The target is a DUF4406 domain-containing protein from Bacteroidota, possibly just one domain of it.

Target sequence: MKKCYIAGYIGDLPAEIYTANFEAAKQEVIALGFEPVSPLDLPHCHNRTWCDYMREDLIALLSCHSVYALRNWRKSPGATIEINLALSVGIHIIHQL

Starting antibody Fv, numbered sequentially along each chain: VH: QVQLQESGPGLVKPSQTLSLTCTVSGYSITSELLWNWIRQHPGKGLEWIGYINSIGVTEYNPSLKSRVTISRDTSKNQFSLKLSSVTAADTAVYYCARLGGKHQYWGQGTLVTVSS VL: DVVMTQSPLSLPVTLGQPASISCRSSQSLSFGNVNNYLEWFQQRPGQSPRLLIYGVSYRASGVPDRFSGSGSGTDFTLKISRVEAEDVGVYYCYQQFNSLDTFGQGTKLEIK

This is the structural model for those sequences.
């Protein structure tokens, strides 16, 4: 099954808000016939900087066939980096409606 | 503690550029947060102007977009608003704010009057 | 653009009685089962606005439990179960559904 990375805004949103957003996105990705890859599920198992987590997330993105861009992704510096990388390397972008 | 403080001229002449700066203390503007400008006309409601994020991406209210620039100076931990070609209709209290989370912070607001 | 429309714009209320403020969006603020892009702000006379409700129904820190939010899709409501003198001010709904945020026009609550 082709993998689809989920790119969206977290910022300082309350956990109940961003968790719900990403979980709904997983279900939408499954409905499209893809295996969801959420950055919330990645094993960020080291006490690392934002840059270290960003690198781990980009590695996961590069293993995906497509990226699912959440509606508010432009608010996120991390998602902006992910979408720009996807454009540069030919990873297909699917926009949440 | 996070604090936001607006600064800039309180009086601007028509056709000139309104320029305000928000100084942030207790938190870095390079964090993954949204730094907003909002205004409130005398006796009226709040109007969102736009935001800038930690890597400089901006979004602006479409009604103001042609005249607005929001920028940042990370070395001073500041973000700024420029509004060009002002008229009396731009007279308002201007707020800077950190919005979009359960902990939100607003400046005190600064009145800018556009008058000859 | 998402337009937020509040009603009423002026709300005189007897002290101790309930109050209700409506906010309607020009497009749905829900997708799938997610319904969490609507906030309410309170602005007391002479003060900066403060967050009252986030995610449609969650009270911000320090907000009394007499305030509650509800709604989905295009229709949202802020309720005050018993209005107190300190509740005088203007109330705004605010959407952050996409990257272009908007406020409602405001509802002025006064004690009659």
């Amino acid at each position: 099954m082709k993998k689809c990375y989920i790119a969206g805004y977290i910022g300082d949103l309350p956990a109940e808000i961003y968790t719900a957003n990403f979980e709904a996105a997983k279900q939408e990705v499954i409905a499209l016939g893809f295996e969801p890859v959420s950055p919330l599920d990645l094993p960020h198992c080291h006490n690392r900087t934002w840059c270290d987590y960003m690198r781990e997330d980009l590695i996961a993105l590069l293993s995906c066939h497509s990226v699912y861009a959440l509606r508010n992704w432009r608010k996120s510096p991390g998602a902006t980096i992910e979408i720009n990388l996807a454009l540069s390397v030919g990873i297909h972008i699917i926009h949440q409606l | 503690q996070v604090q936001l403080q607006e600064s800039g001229p309180g009086l601007v002449k028509p056709s000139q550029t309104l320029s305000l700066t928000c100084t942030v203390s207790g938190y870095s503007i390079t964090s993954e947060l949204l730094w907003n400008w909002i205004r409130q006309h005398p006796g009226k409601g709040l109007e969102w102007i736009g935001y800038i994020n930690s890597i400089g991406v901006t979004e602006y209210n479409p009604s103001l977009k042609s005249r607005v620039t929001i920028s940042r100076d990370t070395s001073k931990n500041q973000f700024s608003l420029k509004l060009s070609s002002v008229t009396a209709a731009d007279t308002a209290v201007y707020y800077c704010a950190r919005l979009g989370g359960k902990h939100q912070y607003w400046g005190q607001g600064t009145l800018v009057t556009v008058s000859s | 653009d998402v337009v937020m429309t509040q009603s009423p714009l002026s709300l005189p209320v007897t002290l101790g009685q309930p109050a209700s403020i409506s906010c309607r969006s020009s497009q749905s603020l829900s997708f799938g089962n997610v319904n969490n892009y609507l906030e309410w702000f309170q602005q007391r006379p002479g003060q900066s606005p403060r967050l009252l409700i986030y995610g449609v129904s969650y009270r911000a820190s320090g907000v009394p439990d007499r305030f509650s939010g509800s709604g989905s899709g295009t229709d949202f409501t802020l309720k005050i179960s018993r209005v107190e003198a300190e509740d005088v001010g203007v109330y705004y709904c605010y959407q952050q559904f996409n990257s272009l945020d908007t406020f409602g026009q405001g509802t002025k609550l006064e004690i009659k």

All structures and outcomes here are computational, coming from a prediction model rather than an assay.

## Round 1

VL V34 rests against target A24, and VL Y58 against target E16. How does VL V34->R + VL Y58->W affect predicted recognition?

It suffers badly, so the starting design remains the reference. The model cannot place the variant reliably, though both larger side chains may crowd the target helix.

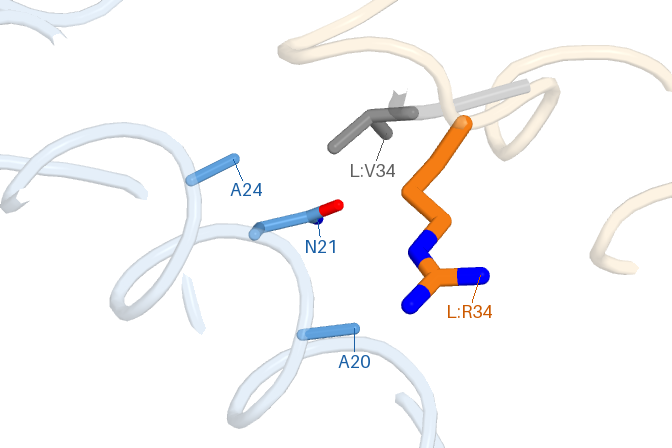
VL V34->R near target A20, N21 and A24, with the old side chain gray, the new one orange and target residues blue. Only one of the repeated predictions is pictured each time, with dashes for its possible hydrogen bonds; some don't hold up in repeat predictions, and the text doesn't count them.

## Round 2

VL N36 touches target I17 and hydrogen-bonds to N21, while VL F97 lies against target R71. Does VL N36->Y + VL F97->Y send predicted binding up, down or nowhere?

Down, and the pair is dropped. The pose is uncertain, but a bulky tyrosine may be unable to reproduce asparagine's short-range hydrogen bond.

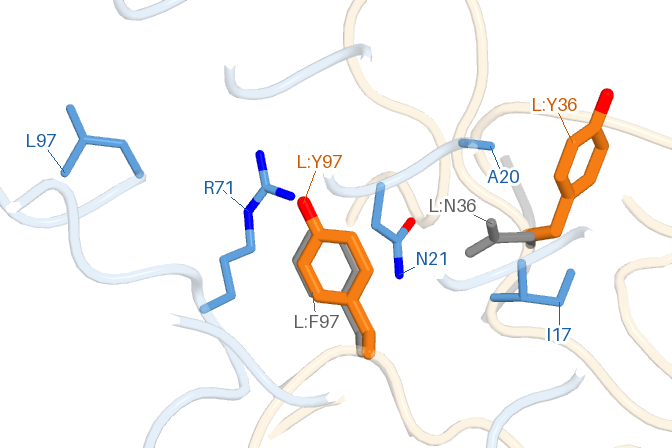
VL N36->Y + VL F97->Y with target I17, N21 and R71.

## Round 3

VH E59 grazes target R74, and VL D101 forms a salt bridge with target K75. If we make VH E59->W + VL D101->Y, do we lose predicted affinity?

Yes, it falls steeply, and the reference stays. No dependable pose emerges. Replacing acids with aromatics probably spoils the charge match with this basic patch.

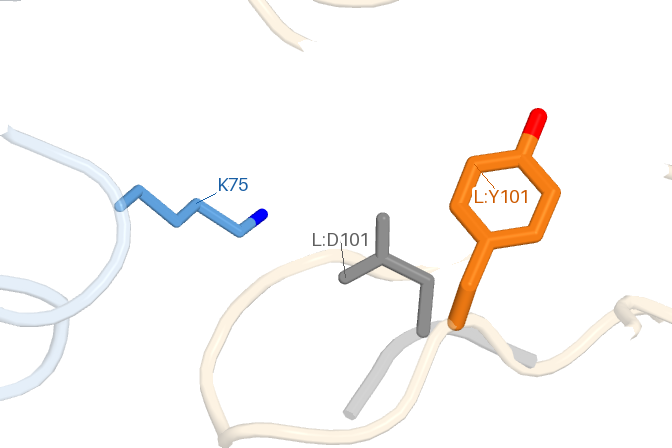
VL D101->Y, overlaid on the earlier pose, beside target K75.

## Round 4

What does VL V34->G + VL Y58->F, at the contacts with target A24 and E16 respectively, do to predicted recognition?

It weakens, and neither edit is kept. The docking is too uncertain to read, although glycine may give up useful packing and loosen CDR-L1.

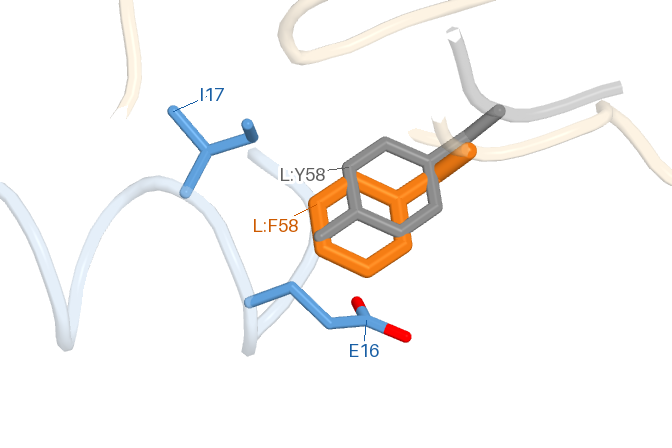
VL Y58->F beside target E16 and I17.

## Round 5

VH T58 has no consistent target contact, and VL N98 brushes target R71 and K75. Up, down or flat: where does VH T58->S + VL N98->I take predicted binding?

Far down, leaving the reference unchanged. There is no trustworthy pose, but a greasy isoleucine plausibly sits poorly among charged residues.

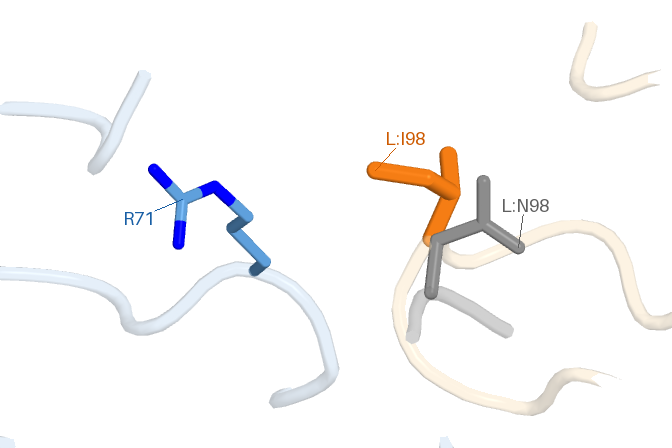
VL N98->I near target R71.

## Round 6

VH L33 leans on target D12, and VL N98 skims target R71 and K75. Does VH L33->A + VL N98->D cost predicted affinity?

No, we gain it, and this becomes the reference. VL D98 makes a backbone hydrogen bond with target K75, VH A33 scarcely reaches target D12, and VH E32 now meets target G11. Extra negative charge likely suits the basic patch, though either edit could be responsible.

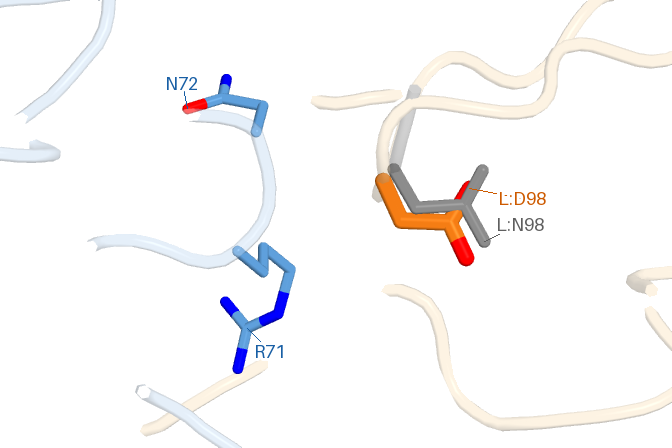
VL N98->D near target R71 and N72.

## Round 7

VL F97 lies against target R71, while VL S99 lightly touches target R71, N72, R74 and K75. How does predicted recognition respond to VL F97->G + VL S99->D?

It looks essentially the same, so the reference holds. VL G97 makes a backbone hydrogen bond to target K75, and VL D99 a salt bridge with target R74. Lost packing, from the removed ring and between VL F31 and target E28, may cancel these gains.

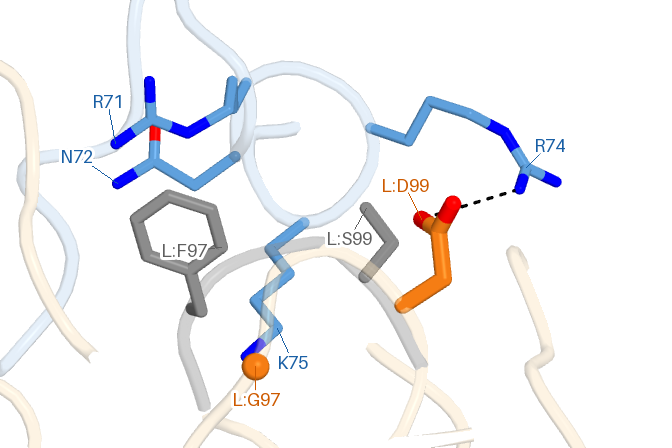
VL F97->G + VL S99->D among target R71, N72, R74 and K75.

## Round 8

VL Q96 grazes target K75, and VL S99 skirts the same loop. Is predicted binding up, down or flat with VL Q96->V + VL S99->D?

Up, and both edits carry forward. VL V96 stays marginal, but VL D99 settles against target N72 and R74. VH T58 gains a backbone hydrogen bond to target R74, while VL N36 loses one to target I17. A closer fit around the arginine may explain the improvement.

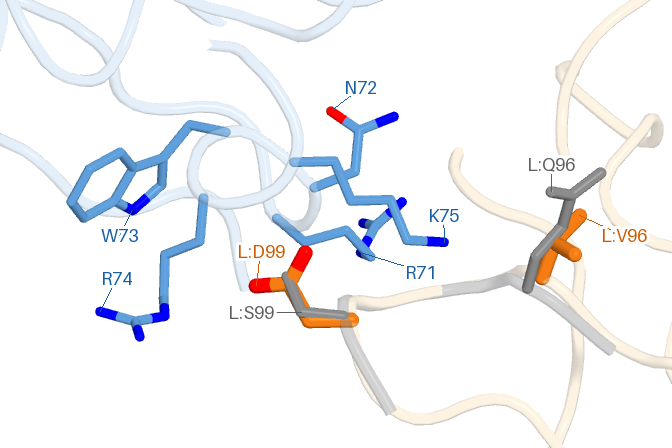
VL Q96->V + VL S99->D beside target R71 through K75.

## Round 9

VL F97 still contacts target R71, and VL L100 has no lasting target contact. If we make VL F97->G + VL L100->V, does predicted affinity drop?

No, it rises, giving a new reference. VL G97 makes a backbone hydrogen bond to target K75, and VL V100 stays clear. VH V57 reaches target R74 and VL Y37 reaches target L13 and I17, while VL F31 and VL N36 shed some packing. Glycine may let CDR-L3 settle closer, but given round 7, its partners probably matter.

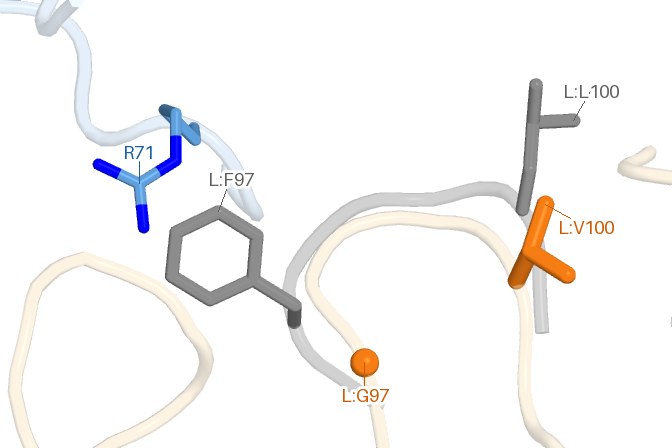
VL F97->G + VL L100->V with target R71.

## Round 10

VH I55 covers target P77 and T80, and VH T58 has its backbone hydrogen bond to target R74. What happens to predicted recognition with VH I55->N + VH T58->D?

Little changes, and the pair is set aside. VH N55 keeps only the proline contact, and VH D58 hardly reaches the arginine. VL Y37 also loses packing, but renewed contacts from VL F31 and VL N36 may compensate.

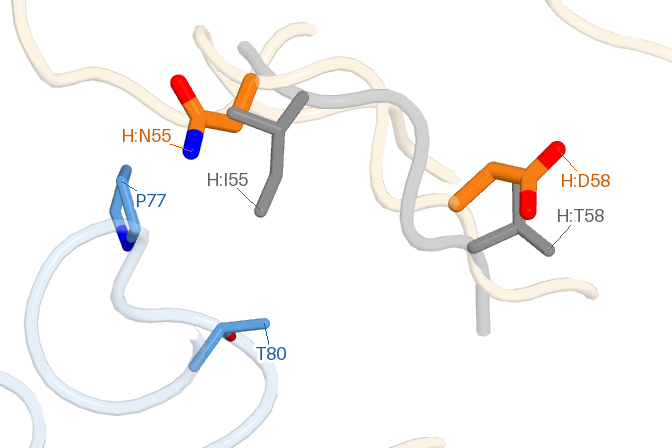
VH I55->N + VH T58->D with target P77 and T80.

## Round 11

VH Y51 sits against target K75, and framework residue VL Y54 against target P14. Which way does VH Y51->W + VL Y54->I move predicted binding?

Up, and the variant becomes the reference. VH W51 spans target R74 and K75, and VL I54 touches target P14 and I17. The pose shifts, costing VL G97 its bond to target K75 and VL Y37 some packing. However, VH G100 now hydrogen-bonds to target Y9, and VH K102 and VH H103 to target D12. Better nonpolar fit may be drawing CDR-H3 into place.

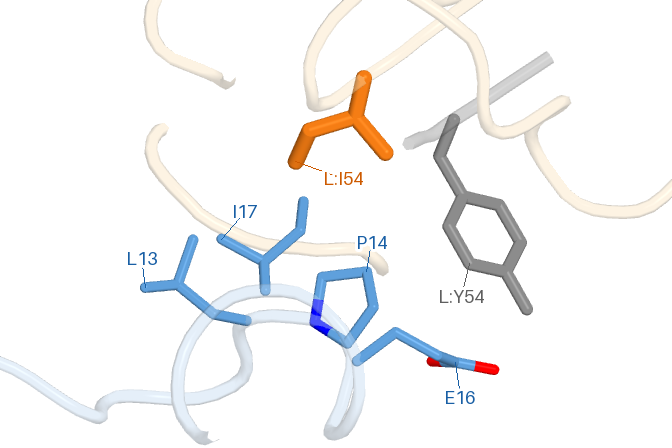
VL Y54->I among target L13, P14, E16 and I17.

## Round 12

VH R98 forms a salt bridge with target D12, and VL G32 just reaches target E28. Do we lose predicted affinity with VH R98->W + VL G32->A?

Yes, it falls, and both edits are discarded. VL A32 meets target E28, but VH W98 finds no stable partner, and VH E32 loses its hydrogen bond to target G11. The broken charge pair is the likeliest cause.

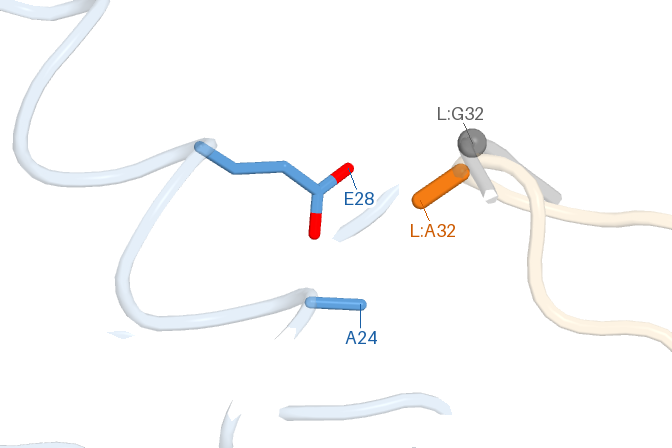
VL G32->A near target A24 and E28.

## Round 13

VH E32 hydrogen-bonds to the target G11 backbone and touches P77, while VL F31 rests on target R71. How does VH E32->Y + VL F31->W bear on predicted recognition?

It suffers severely, so the reference stands. The new rings still touch target G11 and R71, but the hydrogen bond and proline contact vanish. Those losses probably outweigh a new salt bridge from VL D98 to target R71.

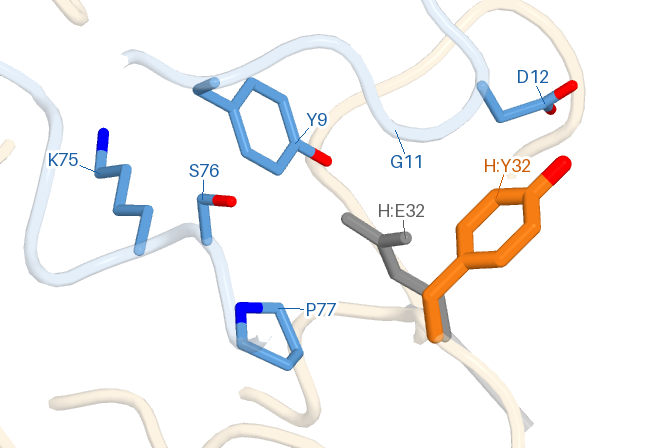
VH E32->Y among target Y9, G11, D12 and P77.

## Round 14

VH E59 now forms a salt bridge with target R74, and VH G100 a backbone hydrogen bond with target Y9. Up, down or flat: what is predicted for VH E59->I + VH G100->A?

Sharply down, and neither is retained. Both bonds disappear, and VH V57 and VH T58 also release target R74, despite some new CDR-L3 bonds. Isoleucine cannot pair with a charge, and alanine's methyl may obstruct the backbone's close approach.

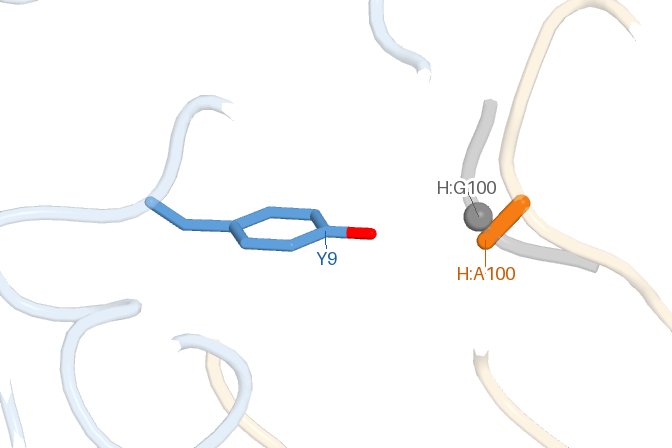
VH G100->A beside target Y9.

## Round 15

VH E32 contacts target G11 and P77, and VL F31 contacts target R71. Is predicted affinity lost with VH E32->D + VL F31->S?

Yes, heavily, and the reference is unchanged. VH D32 keeps target P77 but misses G11, VL S31 leaves target R71, and packing on target R74 thins. Aspartate may be too short despite its matching charge, though the missing ring could matter too.

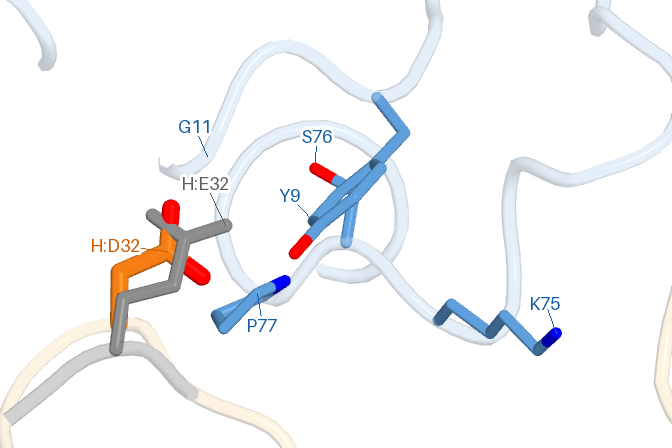
VH E32->D near target Y9, G11 and P77.

## Round 16

VL Y58 lies on target E16 and I17, and VL D99 forms a salt bridge with target R74. How does VL Y58->F + VL D99->N affect predicted recognition?

It looks about the same, and the reference is kept. VL F58 preserves the packing, while VL N99 and VH W51 let go of target R74. The hydroxyl and this salt bridge both seem dispensable here, which hints that VL V34->G caused the loss in round 4.

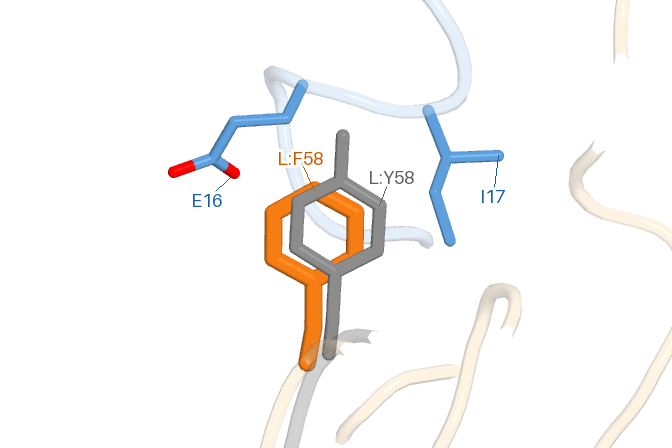
VL Y58->F against target E16 and I17.

## Which design comes out best?

The round 11 design does, with a confidently modelled interface and far better predicted binding than the start. It carries VH L33->A + VH Y51->W + VL Y54->I + VL Q96->V + VL F97->G + VL N98->D + VL S99->D + VL L100->V.

Final sequence: VH: QVQLQESGPGLVKPSQTLSLTCTVSGYSITSEALWNWIRQHPGKGLEWIGWINSIGVTEYNPSLKSRVTISRDTSKNQFSLKLSSVTAADTAVYYCARLGGKHQYWGQGTLVTVSS VL: DVVMTQSPLSLPVTLGQPASISCRSSQSLSFGNVNNYLEWFQQRPGQSPRLLIIGVSYRASGVPDRFSGSGSGTDFTLKISRVEAEDVGVYYCYQVGDDVDTFGQGTKLEIK

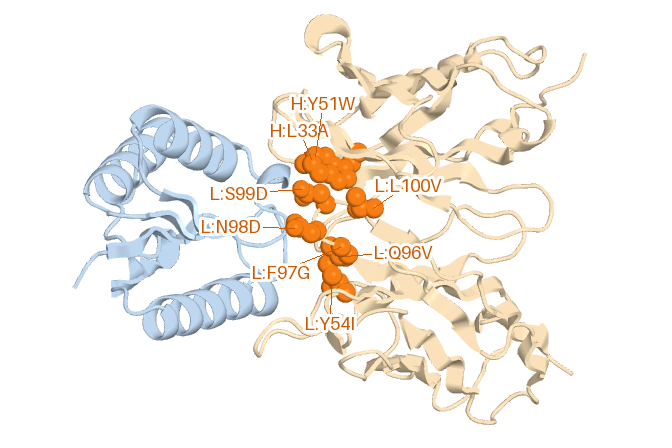
The final complex, with the target pale blue, the binder pale orange and the changed side chains as orange spheres.

## What does this target want?

Because edits came in pairs, single-position preferences are inferences. Around target R71, R74 and K75, the predictions favor acids at VH 59, VL 98 and VL 101, tryptophan at VH 51 and glycine at VL 97. VL 99 appears to accept aspartate or asparagine.

Along target Y9 to D12, they favor hydrogen bonds and charge pairing from VH E32, VH R98 and the CDR-H3 backbone, with glycine at VH 100. Target P14, E16 and I17 suit isoleucine at VL 54 and an aromatic ring at VL 58, while target N21 suits VL N36 and VL V34.

The predictions argue against swapping the charged anchors for hydrophobic residues, shortening VH E32, or markedly resizing VL F31, VL V34 or VL N36.